# A helical minibinder against transcription elongation factor GreAB

A leucine on a loop, just ahead of an Ala-Pro-Leu stretch, marks the site that this 88-residue minibinder covers on the bacterial transcription elongation factor GreAB. All structures and outcomes here are computational predictions, with no experimental check.

Target sequence: MDNKIFITEKDYLRLTNLLKNLEVEPDILENLEIEIERASILSDDEVPAGLVTMNSTVEYEDLSSGKVTTITIIYPGNETSAGKNISILAPLGSALLGLREGQEINWKFPSGETRRLRVLNVKYQPEANGDWRL

Starting binder: SRIAREVRAILARLKAAKTSEERFAIFLEFAAYAAGNALDKVKDALTEFSRENPDLDEGTYAVVQNMYAAILYLIRLARRNGIDRDAQ

Structure prediction before any mutation:
């Protein structure tokens, strides 16, 4: 109940199409599929600036280590040698999508390890900058 | 296994890399290796590496995250294109 995420209508449509075409073991992407199914879908005009959306640049903290990291969540195939771009299919990308600034989540990683993450700051959100085509 | 040893060798080089360009080149090498081998065994080796290395620096950790994503994407491409990976 407290772990509901918000997803833009644009991201919902793209993510459901991406996942529909994947034929992988359920445990690999099960958490992401569950989160999208449970998500509250926002219309374009309802997107708060502090929401982690696709192509957002997000500062987060790993609460077990205290490490603070900045990454950009991307769709598969957009990896580059520049910066810290993390695919939505990666465990970390799946964990952060749809969270708001200040929100925490426990996420089980493929190692069996659960990490507690906190979104500190959404440094760039395409929607807040008028970049809706991203 | 041979796959585990070869994947671990790639990951050891990733851990030793000092620039984003080096890490990206190793990521591409990993993806090429994974595409030619049993993806479940590659995933298992990557998972064991992750378990053994909980405190990777940010750059290395980001690449490991994308290696998991590459494995999932390769599984999709193999199934969509009908590529048979069960050579007898």
């Amino acid at each position: 109940m407290d772990n509901k995420i918000f997803i833009t209508e644009k991201d919902y449509l793209r993510l459901t199409n991406l996942l529909k075409n994947l034929e992988v073991e359920p445990d690999i992407l099960e958490n992401l599929e569950i989160e999208i199914e449970r998500a509250s879908i926002l219309s374009d005009d309802e997107v708060p600036a502090g929401l982690v959306t696709m192509n957002s640049t997000v500062e987060y903290e790993d609460l077990s280590s205290g490490k603070v990291t900045t990454i950009t969540i991307i769709y598969p195939g957009n990896e580059t040698s520049a910066g810290k771009n993390i695919s939505i299919l990666a465990p970390l990308g799946s964990a952060l999508l749809g969270l708001r600034e200040g929100q925490e989540i426990n996420w089980k990683f493929p190692s069996g390890e659960t990490r507690r993450l906190r979104v500190l700051n959404v440094k760039y959100q395409p929607e807040a900058n008028g970049d809706w085509r991203l | 296994s041979r796959i585990a040893r070869e994947v671990r060798a790639i990951l050891a080089r990733l851990k030793a890399a000092k620039t984003s360009e080096e890490r990206f080149a190793i990521f591409l090498e990993f993806a090429a290796y994974a595409a030619g081998n049993a993806l479940d065994k590659v995933k298992d080796a990557l998972t064991e590496f992750s378990r053994e290395n909980p405190d990777l620096d940010e750059g290395t950790y980001a690449v490991v995250q994308n290696m998991y994503a590459a494995i999932l994407y390769l599984i999709r491409l193999a199934r969509r294109n009908g590529i048979d990976r069960d050579a007898q």

That leucine is target Leu89. In the starting design, binder helix 4 runs across it, from Glu58 near target Lys84 to Arg79 near target Glu23. Helix 2 lies against the target's Glu79–Ser81 loop, and helix 3 reaches target Pro110 and Ser111. Each variant carries one substitution in the binder and is compared with the parent, the best design so far.

## 1. p.Ser20Asn

The predicted effect of p.Ser20Asn on binding is essentially nil. Ser20, on helix 2, only grazes target Ser81, and asparagine brushes Ser81 and Gly83 just as lightly. Either small polar residue seems to suit this edge of the interface, and the parent stays.

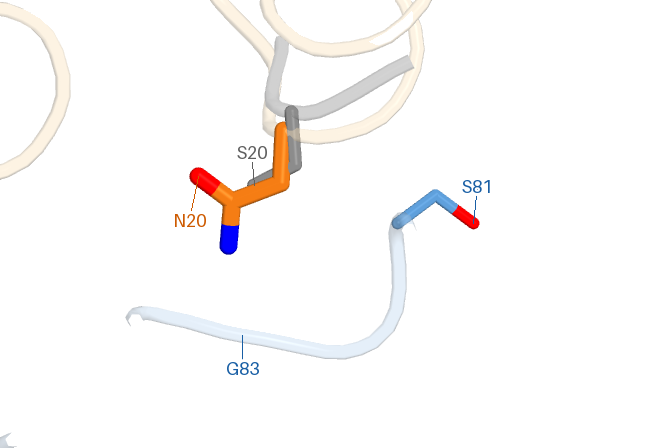
The p.Ser20Asn substitution, with the old side chain in gray, the new one in orange, and target Ser81 and Gly83 in blue. Dashes in these pictures mark polar contacts in a single prediction; the discussion ignores those that don't recur across predictions.

## 2. p.Arg51Thr

In the binder, p.Arg51Thr is expected to lower affinity for the target. Arg51 reaches from helix 3 to hydrogen-bond with the backbone of target Ser111. Threonine is probably too short to do so, although the variant cannot be placed reliably enough to read its contacts. Arginine is kept.

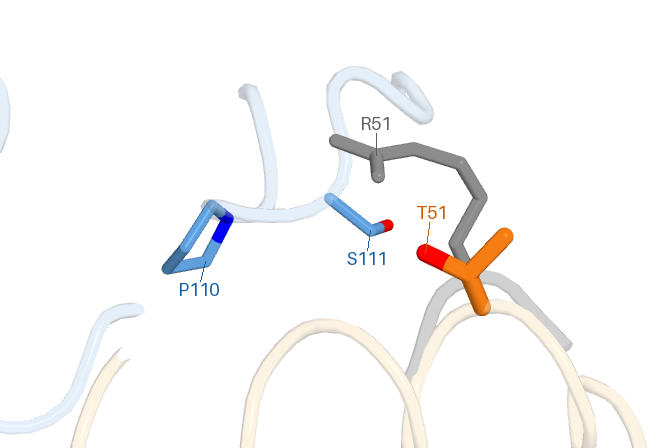
The p.Arg51Thr substitution beside target Pro110 and Ser111.

## 3. p.Arg51Pro

Modeling suggests that, with p.Arg51Pro, the binder loses a great deal of affinity. No trustworthy bound arrangement emerges. Proline cannot donate arginine's hydrogen bond to target Ser111, and it may also distort helix 3, which would account for the larger penalty. The variant is dropped.

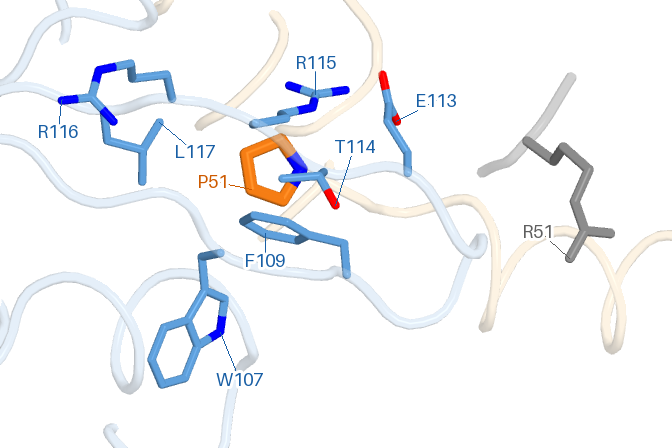
The p.Arg51Pro variant laid onto the parent's pose, near target residues including Trp107, Phe109 and Arg115.

## 4. p.Arg51Ser

In the p.Arg51Ser variant, predicted recognition of the target is poorer than in the parent. Its placement is again uncertain. Like threonine, serine can donate a hydrogen bond but presumably falls short of target Ser111, so polarity alone seems insufficient. The parent stands.

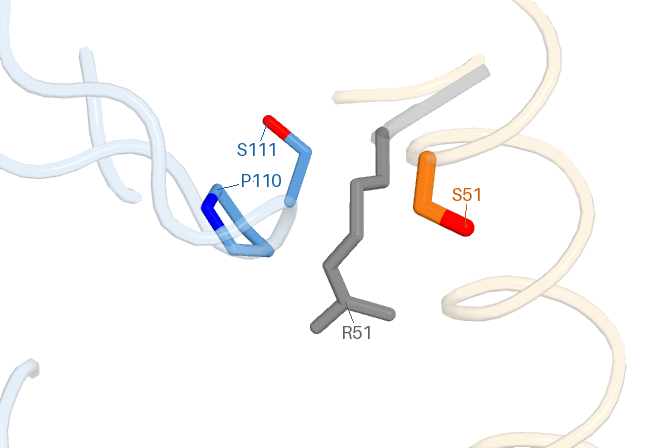
The p.Arg51Ser substitution with target Pro110 and Ser111.

## 5. p.Arg76Ile

By prediction, p.Arg76Ile makes the binder bind the target far better. Arg76, on helix 4, hydrogen-bonds to the backbone of target Asn21 and rests against Asn21 and Leu22. Isoleucine gives up that bond and nestles among target Leu22, Leu29 and Leu89, a greasy cluster that likely suits a branched hydrocarbon better than a charge.

Nearby, binder Tyr73 now meets target Leu89, and binder Arg80 hydrogen-bonds to the backbones of target Asn17 and Leu18. Binder Ile75 and Arg79 lose touch with target Val24 and Glu23, respectively. This variant becomes the parent.

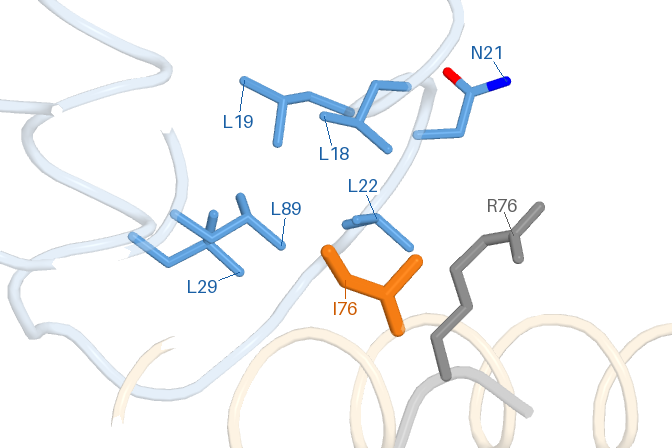
The p.Arg76Ile substitution among target residues including Asn21, Leu22, Leu29 and Leu89.

## 6. p.Asp40Arg

According to the model, p.Asp40Arg likely diminishes binding severely. Neither residue at this helix 3 position makes lasting contact with the target, so direct contacts do not explain the result. Elsewhere, binder Glu58 trades its salt bridge with target Lys84 for contact with Lys67, binder Tyr61 shifts from target Arg115 to Phe109, and binder Arg51 no longer rests against target Ser111. The charge reversal may act indirectly, through the binder's fold or electrostatics. Asp40 stays.

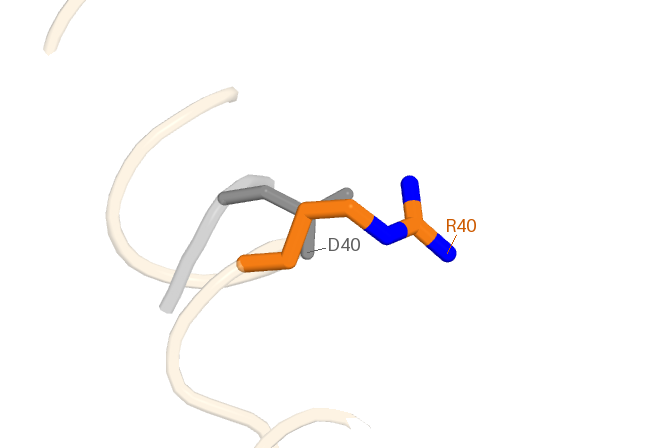
The p.Asp40Arg substitution, with no target residue close enough to draw.

## 7. p.Phe24Tyr

The predicted effect of p.Phe24Tyr is to reduce binding sharply. Phe24, on helix 2, lies against target Glu79, Thr80 and Ser81. Tyrosine keeps these contacts and adds a hydrogen bond to the Glu79 backbone, so the contacts leave the loss unexplained. Possibly, stripping water from the hydroxyl costs more than the bond repays. Phenylalanine is retained.

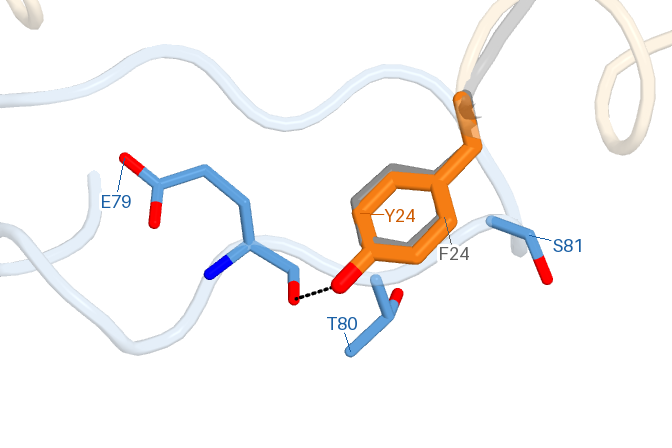
The p.Phe24Tyr substitution against target Glu79, Thr80 and Ser81.

## 8. p.Glu58Trp

The p.Glu58Trp substitution is expected to lower affinity greatly. Glu58, early in helix 4, touches target Thr69 and forms a salt bridge with Lys84. Tryptophan touches both and also reaches target Tyr60 and Leu92, but it cannot pair with the lysine's charge. Binder Arg51, Tyr61 and Tyr68 also lose packing against target Ser111, Arg115 and Pro91, respectively, suggesting that the bulky ring unsettles the wider fit. The parent is unchanged.

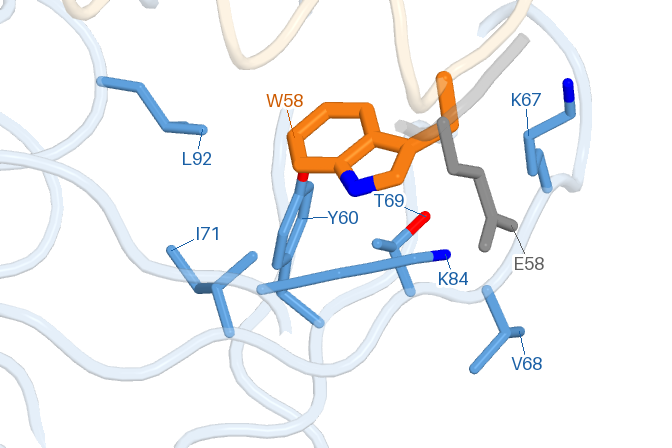
The p.Glu58Trp substitution among target residues including Tyr60, Thr69, Lys84 and Leu92.

## 9. p.Glu58Phe

Modeling suggests that the binder loses affinity with p.Glu58Phe. The ring contacts target Thr69, Ile71, Lys84 and Leu92, but glutamate's salt bridge is gone, and binder Tyr68 again parts from target Pro91. For both aromatic residues, added hydrophobic contact appears a poor trade for the charge pair. Glu58 stays.

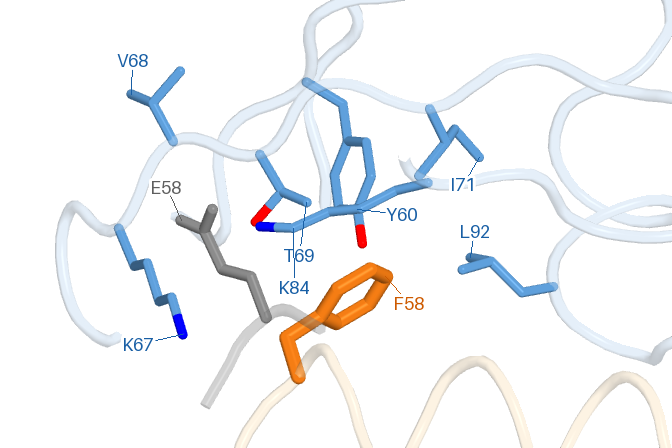
The p.Glu58Phe substitution among target residues including Thr69, Ile71, Lys84 and Leu92.

## 10. p.Ala62Leu

In the p.Ala62Leu variant, computed recognition of the target is improved over the parent. Ala62, a turn along helix 4 from Glu58, scarcely reaches target Lys84 and Ile86. Leucine settles against both, along with Thr69 and Ile71, and binder Asn66 gains contact with target Ile86. The longer side chain probably fills a gap over these largely nonpolar strand residues. This variant becomes the parent.

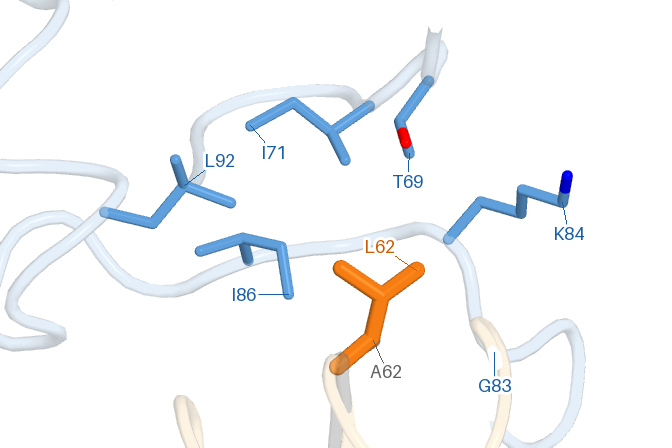
The p.Ala62Leu substitution facing target residues including Thr69, Ile71, Lys84 and Ile86.

## 11. p.Ser20Asn

On the parent carrying Leu62 and Ile76, p.Ser20Asn is predicted to make the binder bind no differently. Ser20 now hydrogen-bonds to the backbone of target Ser81, while asparagine bonds to that of Ala82. The exchange appears even, and serine is kept.

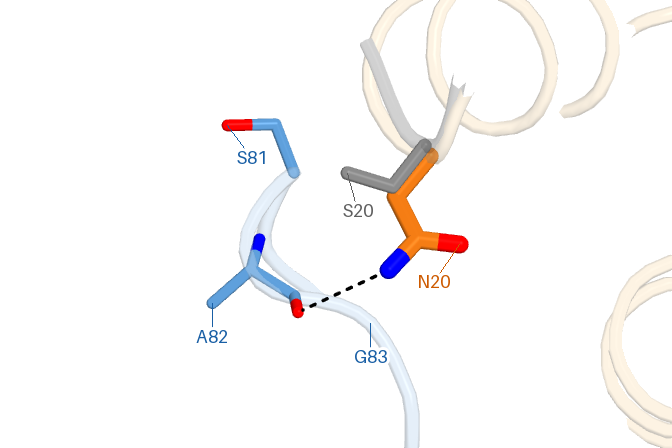
The p.Ser20Asn substitution beside target Ser81, Ala82 and Gly83.

## 12. p.Arg79Leu

From what the model says, p.Arg79Leu likely diminishes binding. Arg79, late in helix 4, leans on target Leu22, and leucine touches both Leu22 and Val24. Farther away, binder Gln65 gains contact with target Ile86 as binder Leu62 loses it, binder Arg51 loses its hydrogen bond to target Ser111, and binder Tyr68 leaves target Pro91. The local gain may come at the cost of shifting the whole binder. Arg79 stays.

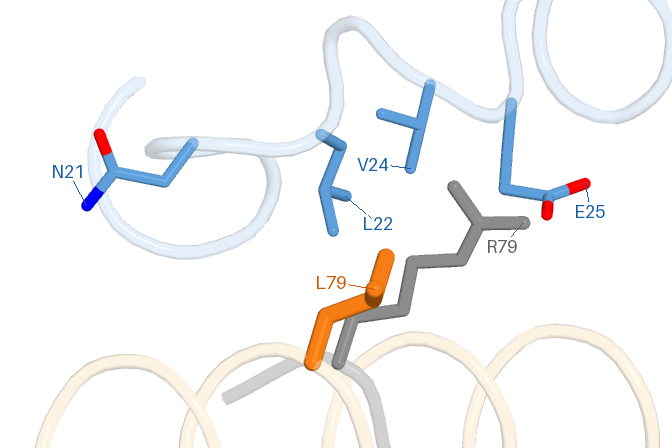
The p.Arg79Leu substitution near target Asn21, Leu22, Val24 and Glu25.

## 13. p.Arg79Lys

Relative to the parent, p.Arg79Lys does essentially nothing to predicted binding. Lysine lies against target Leu22 as arginine does. Together with the leucine variant, this suggests a preference for a long, positively charged side chain, plausibly because target Glu25 is close. The parent keeps arginine.

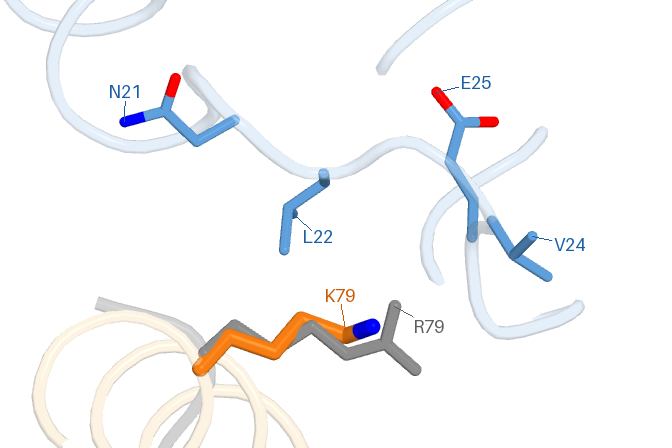
The p.Arg79Lys substitution near target Asn21, Leu22, Val24 and Glu25.

## 14. p.Arg51Met

In the binder, p.Arg51Met is expected to lower affinity. Methionine preserves arginine's contact with target Ser111 but not the backbone hydrogen bond. New contacts from binder Gln65 to target Ile86 and Phe109 apparently do not compensate. Given the threonine, serine and proline variants, the position seems to need both reach and a hydrogen-bond donor. Arg51 remains.

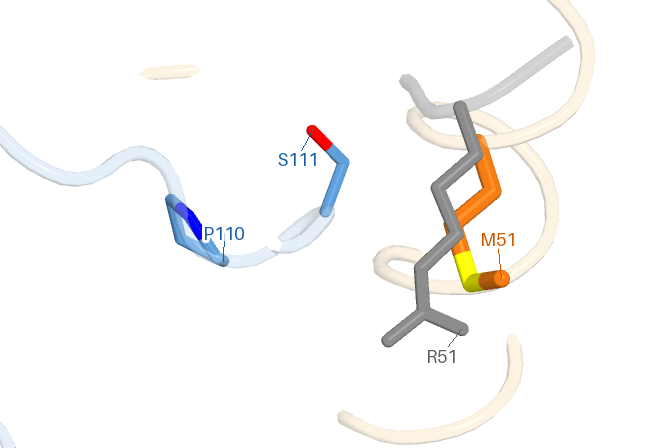
The p.Arg51Met substitution beside target Pro110 and Ser111.

## 15. p.Tyr73Val

By prediction, p.Tyr73Val makes the binder bind far worse. Tyr73, on helix 4, spans target Pro76 and Leu89, whereas valine reaches only Pro76. Binder Ile76 also loses target Leu89, and binder Arg80 loses its hydrogen bonds to target Asn17 and Leu18, although binder Arg79 picks up target Glu23. The large ring probably braces this end of the interface. Tyrosine is kept.

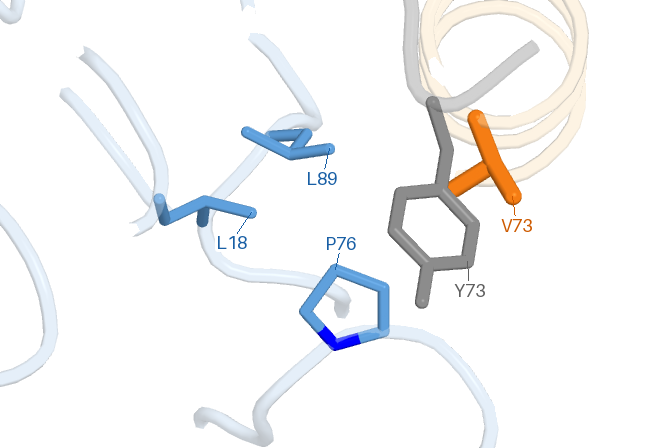
The p.Tyr73Val substitution with target Leu18, Pro76 and Leu89.

## 16. p.Ala69Gly

In the p.Ala69Gly variant, modeled recognition of the target is better than in the parent. Ala69, midway along helix 4, presses on target Leu89 and Ala90, which glycine only skims. The contacts alone do not explain the gain. Removing the methyl may relieve crowding against the loop enough to outweigh glycine's usual cost in a helix. The substitution is carried forward.

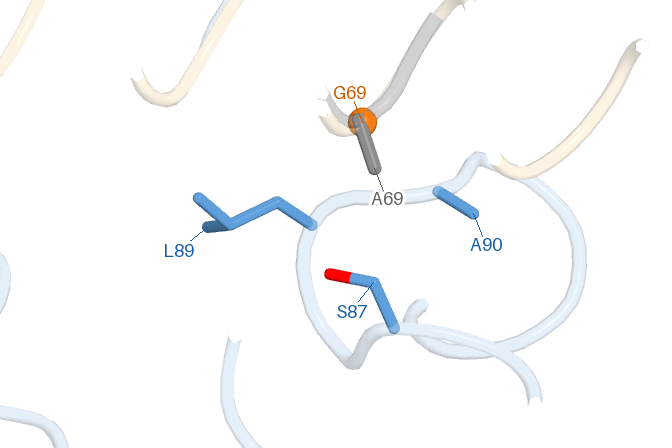
The p.Ala69Gly substitution opposite target Ser87, Leu89 and Ala90.

## The resulting design

The best design overall combines p.Ala62Leu, p.Ala69Gly and p.Arg76Ile. It is predicted to bind far better than the starting binder, and its interface is modeled with confidence.

Final binder: SRIAREVRAILARLKAAKTSEERFAIFLEFAAYAAGNALDKVKDALTEFSRENPDLDEGTYLVVQNMYGAILYLIILARRNGIDRDAQ

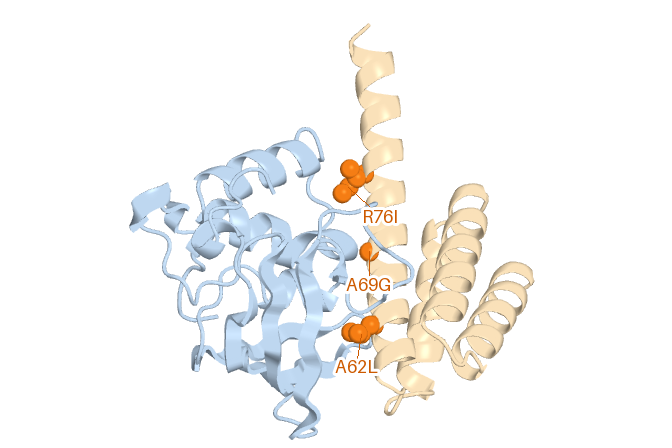
The whole final complex, with the target in pale blue, the binder in pale orange, and side chains that differ from the start as orange spheres.

## What this target wants from a binder

The predictions favor a helix with a hydrophobic face fitted around target Leu89. Binder Leu72, Tyr73 and Ile76 cover that leucine and its nonpolar neighbors, and binder Leu62 covers target Ile71 and Ile86. At binder position 69, facing the loop, glycine is preferred to alanine. On helix 2, Phe24 suits the target's Glu79–Ser81 loop.

Around this core, they favor charged anchors: binder Arg51 reaching the backbone of target Ser111, binder Glu58 pairing with target Lys84, and arginine or lysine at binder position 79, where the final arginine forms a salt bridge with target Glu25. Binder Gln65, Asn66 and Arg80 hydrogen-bond to the target backbone, and binder Tyr68 rests on target Pro91 and Pro110, though no variant tests these residues or binder Leu72. Binder position 20 accepts serine or asparagine.

In the binder, the predictions disfavor short or nonpolar residues at 51, especially proline, as well as aromatics at 58, valine at 73, arginine at 40 or 76, leucine at 79 and tyrosine at 24. An added contact or hydrogen bond does not by itself mean better predicted binding.